# Side-chain substitutions in a nanobody directed at a YkgJ family protein

The surface covered by the binder consisted of the target's N-terminal segment, a short strand flanked by loops, together with part of a helix near the C-terminus. The target was a YkgJ family cysteine cluster protein from a Candidatus Bathyarchaeota archaeon, and the binder was a 126-residue nanobody. All structures were predicted, and every verdict on binding was computed from them rather than measured.

Target sequence: MRHQIVLGFDPNIRFECVKCGSCCRTVFEDVIPLQLYPQEVSRIRRMGYRDSVAYIGQVHYLKAVDSHCIFLTDDGLCMLRLKYGWSPVNCRLFPITVKLINDTFILDMNWNYSSKVGCRGFGSGPTIAERFKDIERLLSEIDEYIHGNIY

Starting nanobody: EVQLVESGGGLVQAGDSLRLSCTASGRTFGIFSAAWFRQAPGKEREFVSVINLYLRTTDYADSVRGRFSISADSAKNTVYLQMNSLKPEDTAVYYCAVSNIFNTGGLREPSYYDHWGQGTQVTVSS

A model of the two together, with the target as the first chain:
């Protein structure tokens, strides 16, 4: 990773996804408010799911139906992960949000959305610091998307 | 705002050991890395060592690798520099500094550090 990384939160925060499905729900929106990169949109469309992505304010999002991500199963799992072993990078990073500013990654904790949907992953599991190598791999994926690499 | 106070400097003979301390007070949120720099008279400030306060990964300038060791005690908000096998060329004012950059790569330049201590003198006589 050639970018510097700045955290807007305490790296000792503990988080572990308990697969409650909460982050794949919304109260009043037709989308899951996690940005998709163009390469991910293309991948989802090639999988046969052309009507699963919305374009709002020059940003692509996964659609929600009846206040749920279109890919959320009844068991609170992601169908993309179950069937294809893949999901959008910002879904994998949740609850962490990422911006790239002046070649520096700025990572923040999405407290407002996490609280709104009732995410139950906080308070147990590894710290963010303990997961940092996994987070760096996800940031490298984002870096590839942003620089428009053909891969 | 954070304030950094170095201590432990002094006059020693070549081959001696010395331990520097840097204690932080005030607001410490957003401090992820701590480093030691040094400046000899007439020279630019040079990197000595850095530690990531959460990952505990370290880096050292080649001139001190194997002789100096950086460590931290989060309960005391203190970073240490253990300096062994001291040489006259280690004579300098030693500064501690802190950064909000979380990964340790590329943290050798002074410009990456937001806050600095006032420095402590280390003098090594032959």
């Amino acid at each position: 990773m050639r970018h510097q990384i700045v955290l807007g939160f305490d790296p000792n925060i503990r988080f572990e996804c308990v697969k409650c499905g909460s982050c794949c729900r919304t109260v009043f929106e037709d989308v899951i408010p996690l940005q998709l990169y163009p390469q991910e949109v293309s991948r989802i469309r090639r999988m046969g799911y052309r009507d699963s992505v919305a374009y709002i304010g020059q940003v692509h999002y996964l659609k929600a139906v009846d206040s749920h991500c279109i890919f959320l199963t009844d068991d609170g799992l992601c169908m993309l992960r179950l069937k294809y072993g893949w999901s959008p990078v910002n879904c994998r990073l949740f609850p962490i949000t990422v911006k790239l500013i002046n070649d520096t990654f700025i990572l923040d904790m999405n407290w407002n959305y996490s609280s709104k949907v009732g995410c139950r992953g906080f308070g147990s599991g590894p710290t963010i610091a303990e997961r940092f190598k996994d987070i760096e791999r996800l940031l490298s994926e984002i870096d590839e998307y942003i620089h428009g690499n053909i891969y | 705002e954070v304030q950094l106070v170095e201590s432990g400097g002094g006059l020693v003979q070549a081959g001696d050991s010395l331990r520097l301390s840097c204690t932080a007070s005030g607001r410490t949120f957003g401090i992820f890395s701590a480093a030691w720099f040094r400046q000899a008279p007439g020279k630019e400030r040079e990197f000595v060592s850095v530690i990531n306060l959460y990952l505990r990964t370290t880096d050292y300038a080649d001139s001190v690798r194997g002789r100096f060791s950086i460590s931290a005690d989060s309960a005391k908000n203190t970073v240490y520099l253990q300096m062994n096998s001291l040489k006259p060329e280690d004579t300098a004012v030693y500064y501690c500094a802190v950064s909000n950059i979380f990964n340790t790569g590329g943290l050798r330049e002074p410009s990456y550090y937001d806050h600095w201590g006032q420095g402590t003198q280390v003098t090594v006589s032959s």

Nanobody residues are numbered sequentially, not by an antibody scheme. In the starting model, CDR3 residues N100 to N103 lay along target H3 to L7, and G105 made a backbone hydrogen bond to target Q4. The binder's F32 in CDR1, Y54 and L55 in CDR2, and F102 in CDR3 together covered target L7, P11, N12, A129 and F132. Each design carried substitutions in the binder and was compared with the current lead, initially the starting nanobody.

## Y54V

With Y54V, binding was predicted to be poorer. The CDR2 tyrosine had rested against target P11 and N12, whereas the valine design could not be placed reliably on the target. Aromatic rings stack well on proline, and valine probably lacked the necessary reach and flat surface.

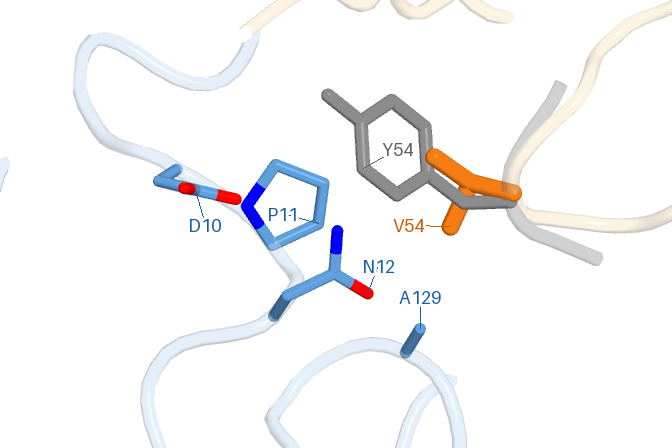
Y54V near target D10, P11, N12 and A129, with the old side chain in gray, the new one in orange and target residues in blue. Throughout, dashed lines are the polar contacts of just the one model drawn; the discussion ignores those that don't recur across predictions.

## Y54S+I101V

In the Y54S+I101V design, the modelled hold on the target was far weaker. Both side chains became smaller, one where it had met target P11 and N12 and the other where it had met target Q4. No dependable binding geometry emerged. Lost packing was a plausible cause, although it could not be apportioned between the substitutions.

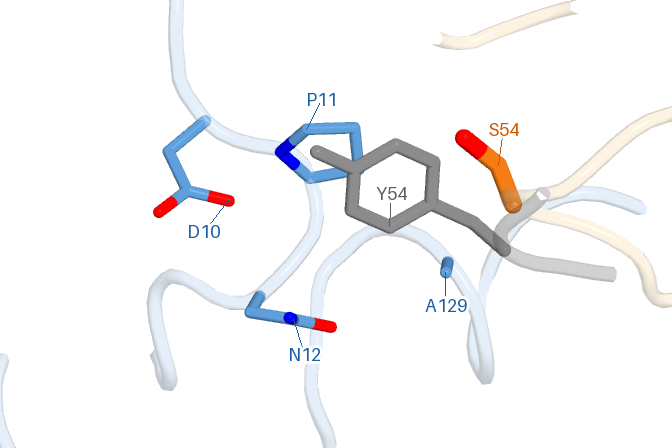
Y54S, with the variant superimposed on the earlier design's pose, beside target D10, P11, N12 and A129.

## Y112N

Y112N improved the predicted affinity and became the current lead. This CDR3 tyrosine had made no consistent target contact, and the asparagine only grazed target Q4. So marginal a contact did not explain the gain.

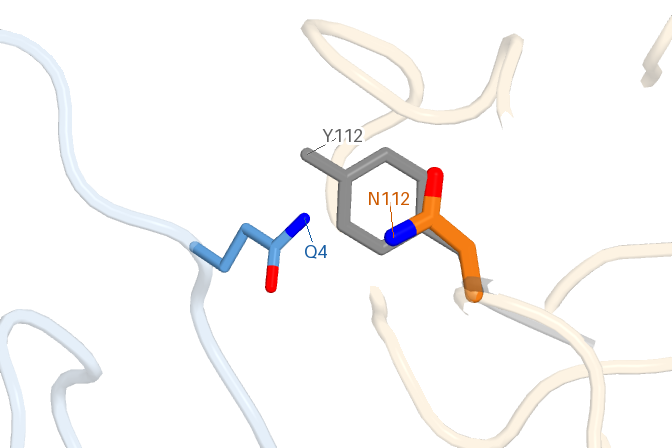
Y112N beside target Q4.

## N100R

Introducing N100R left an about equally good binder by prediction, and it was not retained. Asparagine and arginine both lay against target V6, suggesting that this CDR3 position could accommodate a longer, charged side chain without profiting from it.

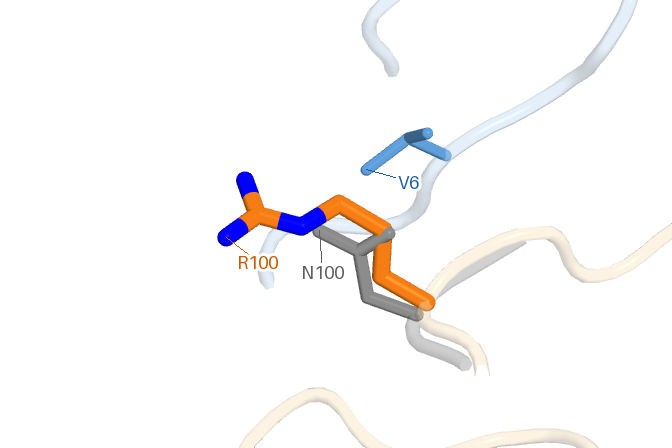
N100R beside target V6.

## E109R

Against the current lead, E109R was computed to be roughly equivalent and was set aside. Neither residue engaged the target consistently from this part of CDR3, which may explain why even a charge reversal mattered little.

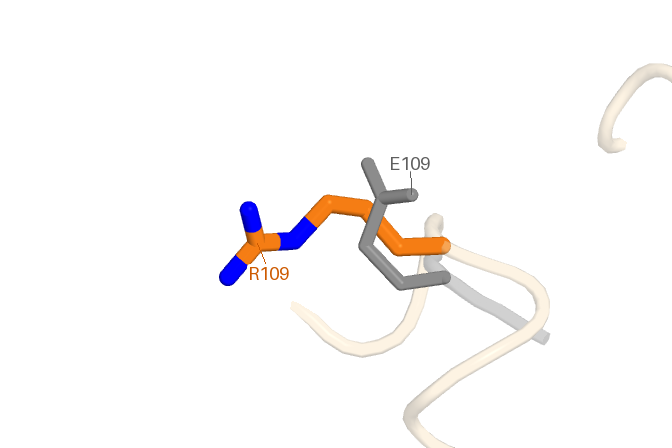
E109R, with no target residue close enough to be drawn.

## N103Q

With N103Q, binding was expected to be far poorer. The asparagine had hydrogen-bonded to the backbone of target H3 and I5 while lying against target Q4 and I5. The glutamine design yielded no trustworthy arrangement of the complex. Glutamine carries the same amide one methylene further out, so the site appeared to require exact spacing as well as polarity.

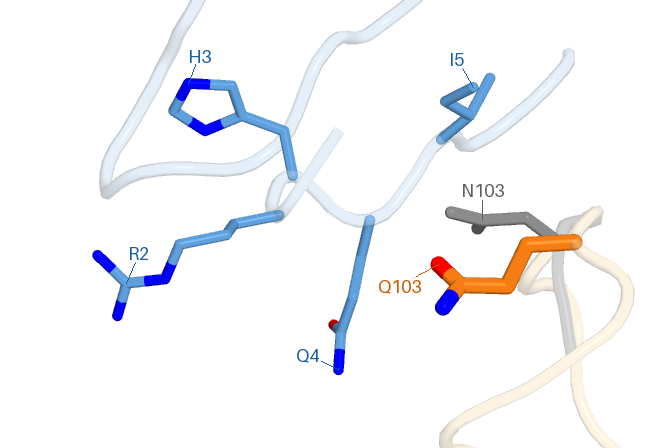
N103Q beside target R2, H3, Q4 and I5.

## I101S

In the I101S design, the predicted hold on the target was much weaker. Isoleucine had leaned on target Q4, but with serine the binder's placement became uncertain. The hydrophobic bulk may have covered the aliphatic part of that glutamine or steadied CDR3, roles that a small polar residue would fill poorly.

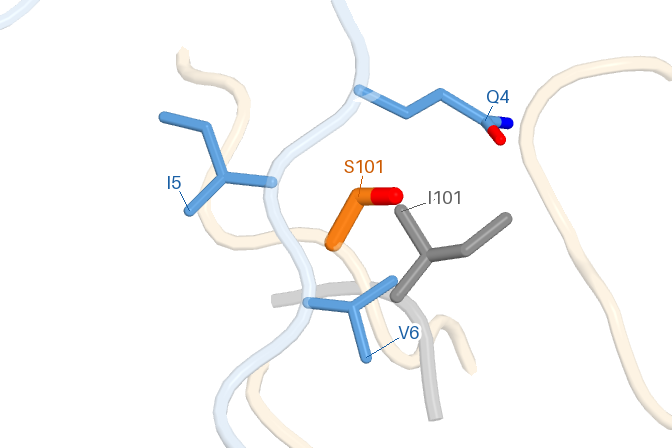
I101S beside target Q4, I5 and V6.

## N103S

N103S weakened the computed affinity. Serine kept a hydrogen bond to the backbone of target I5, but lost the bond to target H3 and the packing against target Q4 and I5. The binder's N100 also lost contact with target V6. With both a shorter and a longer polar residue faring worse, asparagine seemed particularly suited to bridging the two backbone sites.

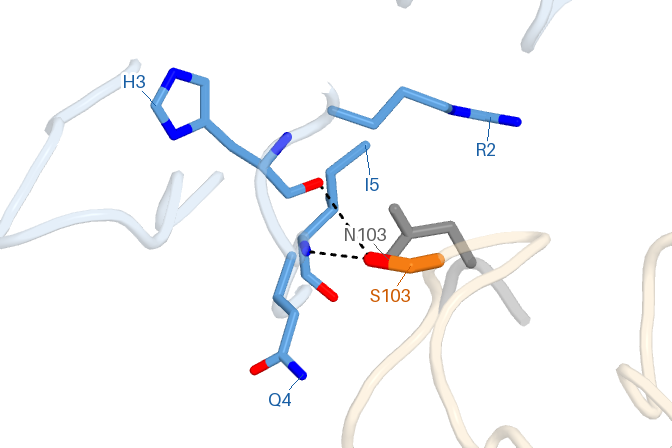
N103S beside target R2, H3, Q4 and I5.

## F32Y+G105L

Introducing F32Y+G105L gave a stronger predicted binder, which became the current lead with Y112N retained. In CDR1, tyrosine preserved the ring's contacts with target L7 and P11 and added hydrogen bonds to the backbone of target L7 and F9, presumably through its hydroxyl. In CDR3, G105 had no longer made steady contact in the preceding lead. Leucine settled against target R2, H3 and Q4 and restored the backbone hydrogen bond to target Q4. Either substitution, or both, could have supplied the gain.

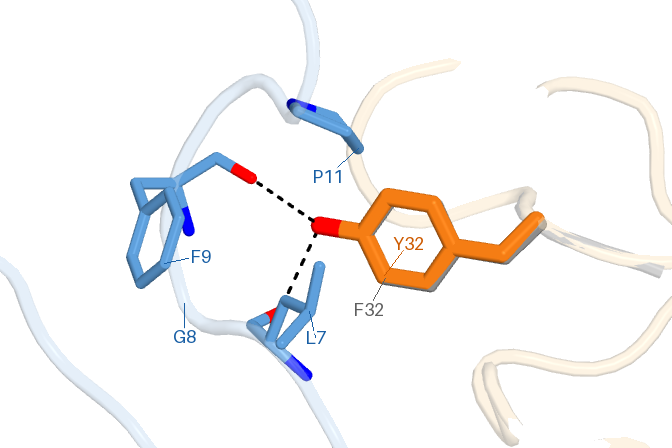
F32Y beside target L7, G8, F9 and P11.

## R56L

Relative to the current lead, R56L was about equivalent in predicted binding and was not kept. Although this CDR2 position adjoined the interface residue L55, neither arginine nor leucine touched the target consistently, so the lost charge apparently had no partner there.

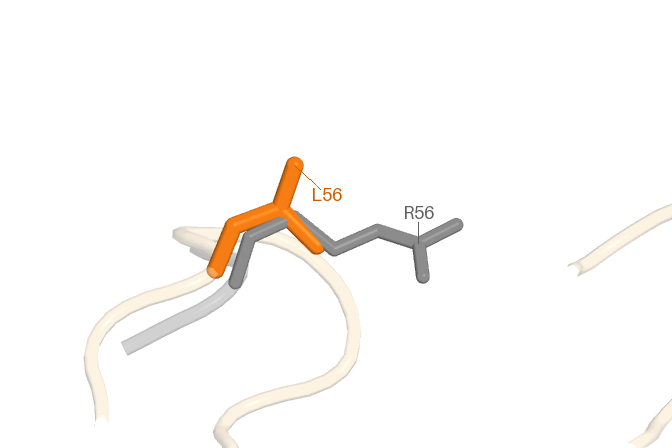
R56L, with no target residue near enough to be shown.

## N100S+F102Y

With N100S+F102Y, binding was predicted to be far poorer. The binder's N100 had rested on target V6, whereas serine only brushed target I5, V6 and L7. Tyrosine retained the main-chain hydrogen bond of F102 to target I5 and its contacts with target L7, P11 and F132, but lost target A129. A hydroxyl may have been unwelcome in this nonpolar patch, or serine too small to cover the valine, but the two effects were not separated.

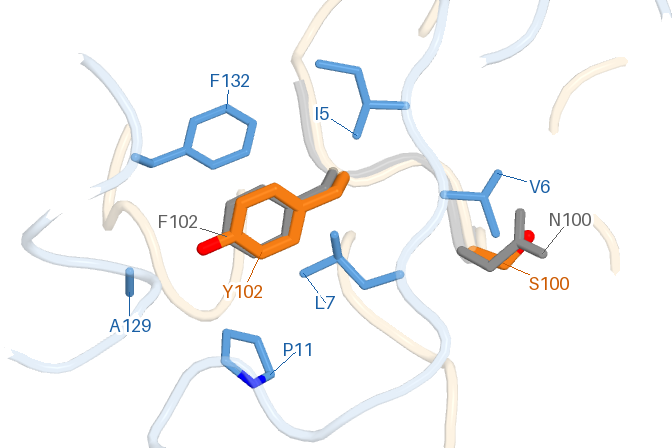
F102Y and N100S beside target I5, V6, L7, P11, A129 and F132.

## F29Y

In the F29Y design, the modelled hold on the target was essentially unchanged, and the phenylalanine was kept. In the current lead this CDR1 ring lay against target F9, whereas tyrosine merely skimmed target G8 and F9. That loosening cost so little suggested a peripheral contact.

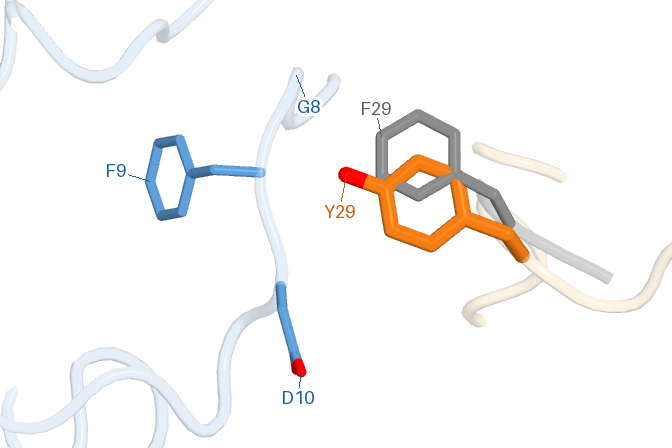
F29Y beside target G8, F9 and D10.

## F102L+N103G

F102L+N103G greatly weakened the predicted affinity. The phenylalanine had spanned target L7, P11, A129 and F132. The asparagine had bonded to the backbone of target H3 and I5, and in this lead also touched target F132. Without the ring and the amide, no convincing complex was obtained. The result agreed with the earlier sensitivity of position 103, leaving the effect of leucine alone unknown.

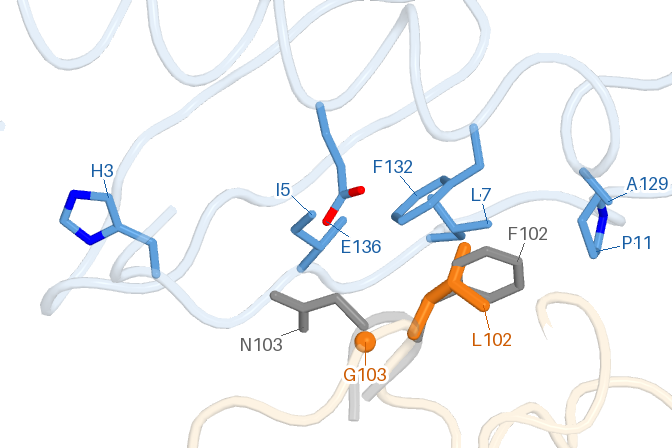
F102L and N103G beside target H3, I5, L7, P11, A129, F132 and E136.

## T104L

Introducing T104L produced a stronger binder by prediction, and it became the current lead. Neither threonine nor leucine made steady target contact from this CDR3 position, and the binder's F102 lost its contact with target A129. The contacts thus offered no explanation, although an effect on loop conformation was conceivable.

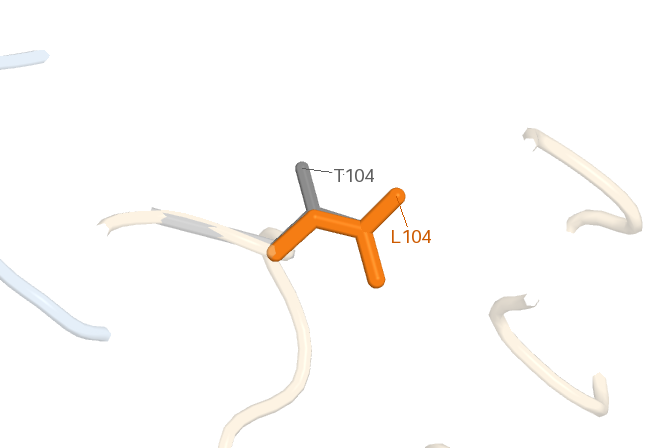
T104L, with no target residue within drawing distance.

## I31V

Compared with the current lead, I31V was computed to bind about equally and was not adopted. Neither CDR1 residue had a lasting contact with the target, consistent with the negligible effect of removing one methyl group.

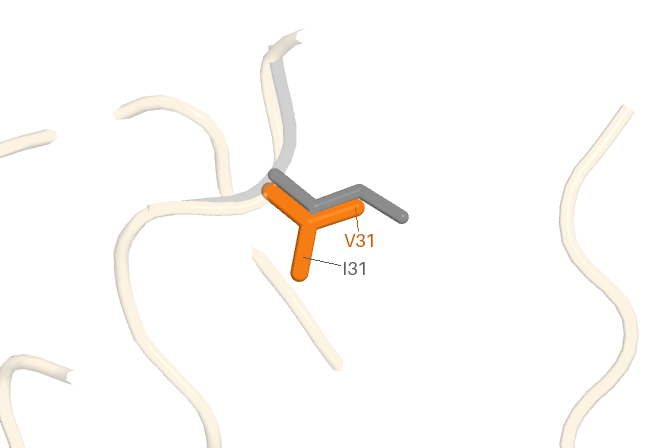
I31V, with no target residue close enough to appear.

## The final design and the target's preferences

The best design carried F32Y+T104L+G105L+Y112N. It was predicted to bind far better than the starting nanobody, and its interface was modelled with moderate confidence.

Final nanobody: EVQLVESGGGLVQAGDSLRLSCTASGRTFGIYSAAWFRQAPGKEREFVSVINLYLRTTDYADSVRGRFSISADSAKNTVYLQMNSLKPEDTAVYYCAVSNIFNLLGLREPSNYDHWGQGTQVTVSS

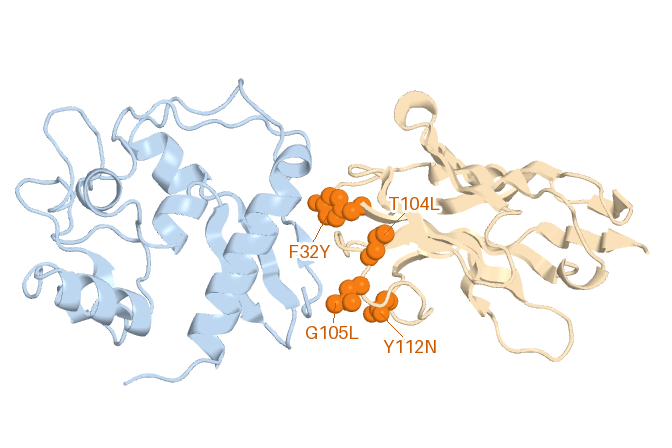
The whole final complex, with the target in pale blue, the binder in pale orange and side chains differing from the start as orange spheres.

The predictions favored a CDR3 fitted closely to the target's N-terminal backbone, with asparagine at binder position 103 bonding to target H3 and I5, and a bulky hydrophobic residue at 101 against target Q4. They also favored an aromatic ring at 54 over target P11 and N12. Phenylalanine at 102, covering target L7, P11 and F132, was the best-supported choice, although it was never varied alone. Tyrosine at 32, bonding to the target backbone, and leucine at 105, covering target R2 to Q4, were favored as a pair. Leucine at 104 and asparagine at 112 helped without a clear contact to account for it.

The substitutions to avoid, on these predictions, were smaller residues at 54 or 101, a longer or shorter residue at 103, and the combination N100S+F102Y. Those tried at binder positions 29, 31, 56 and 109, like arginine at 100, made little predicted difference.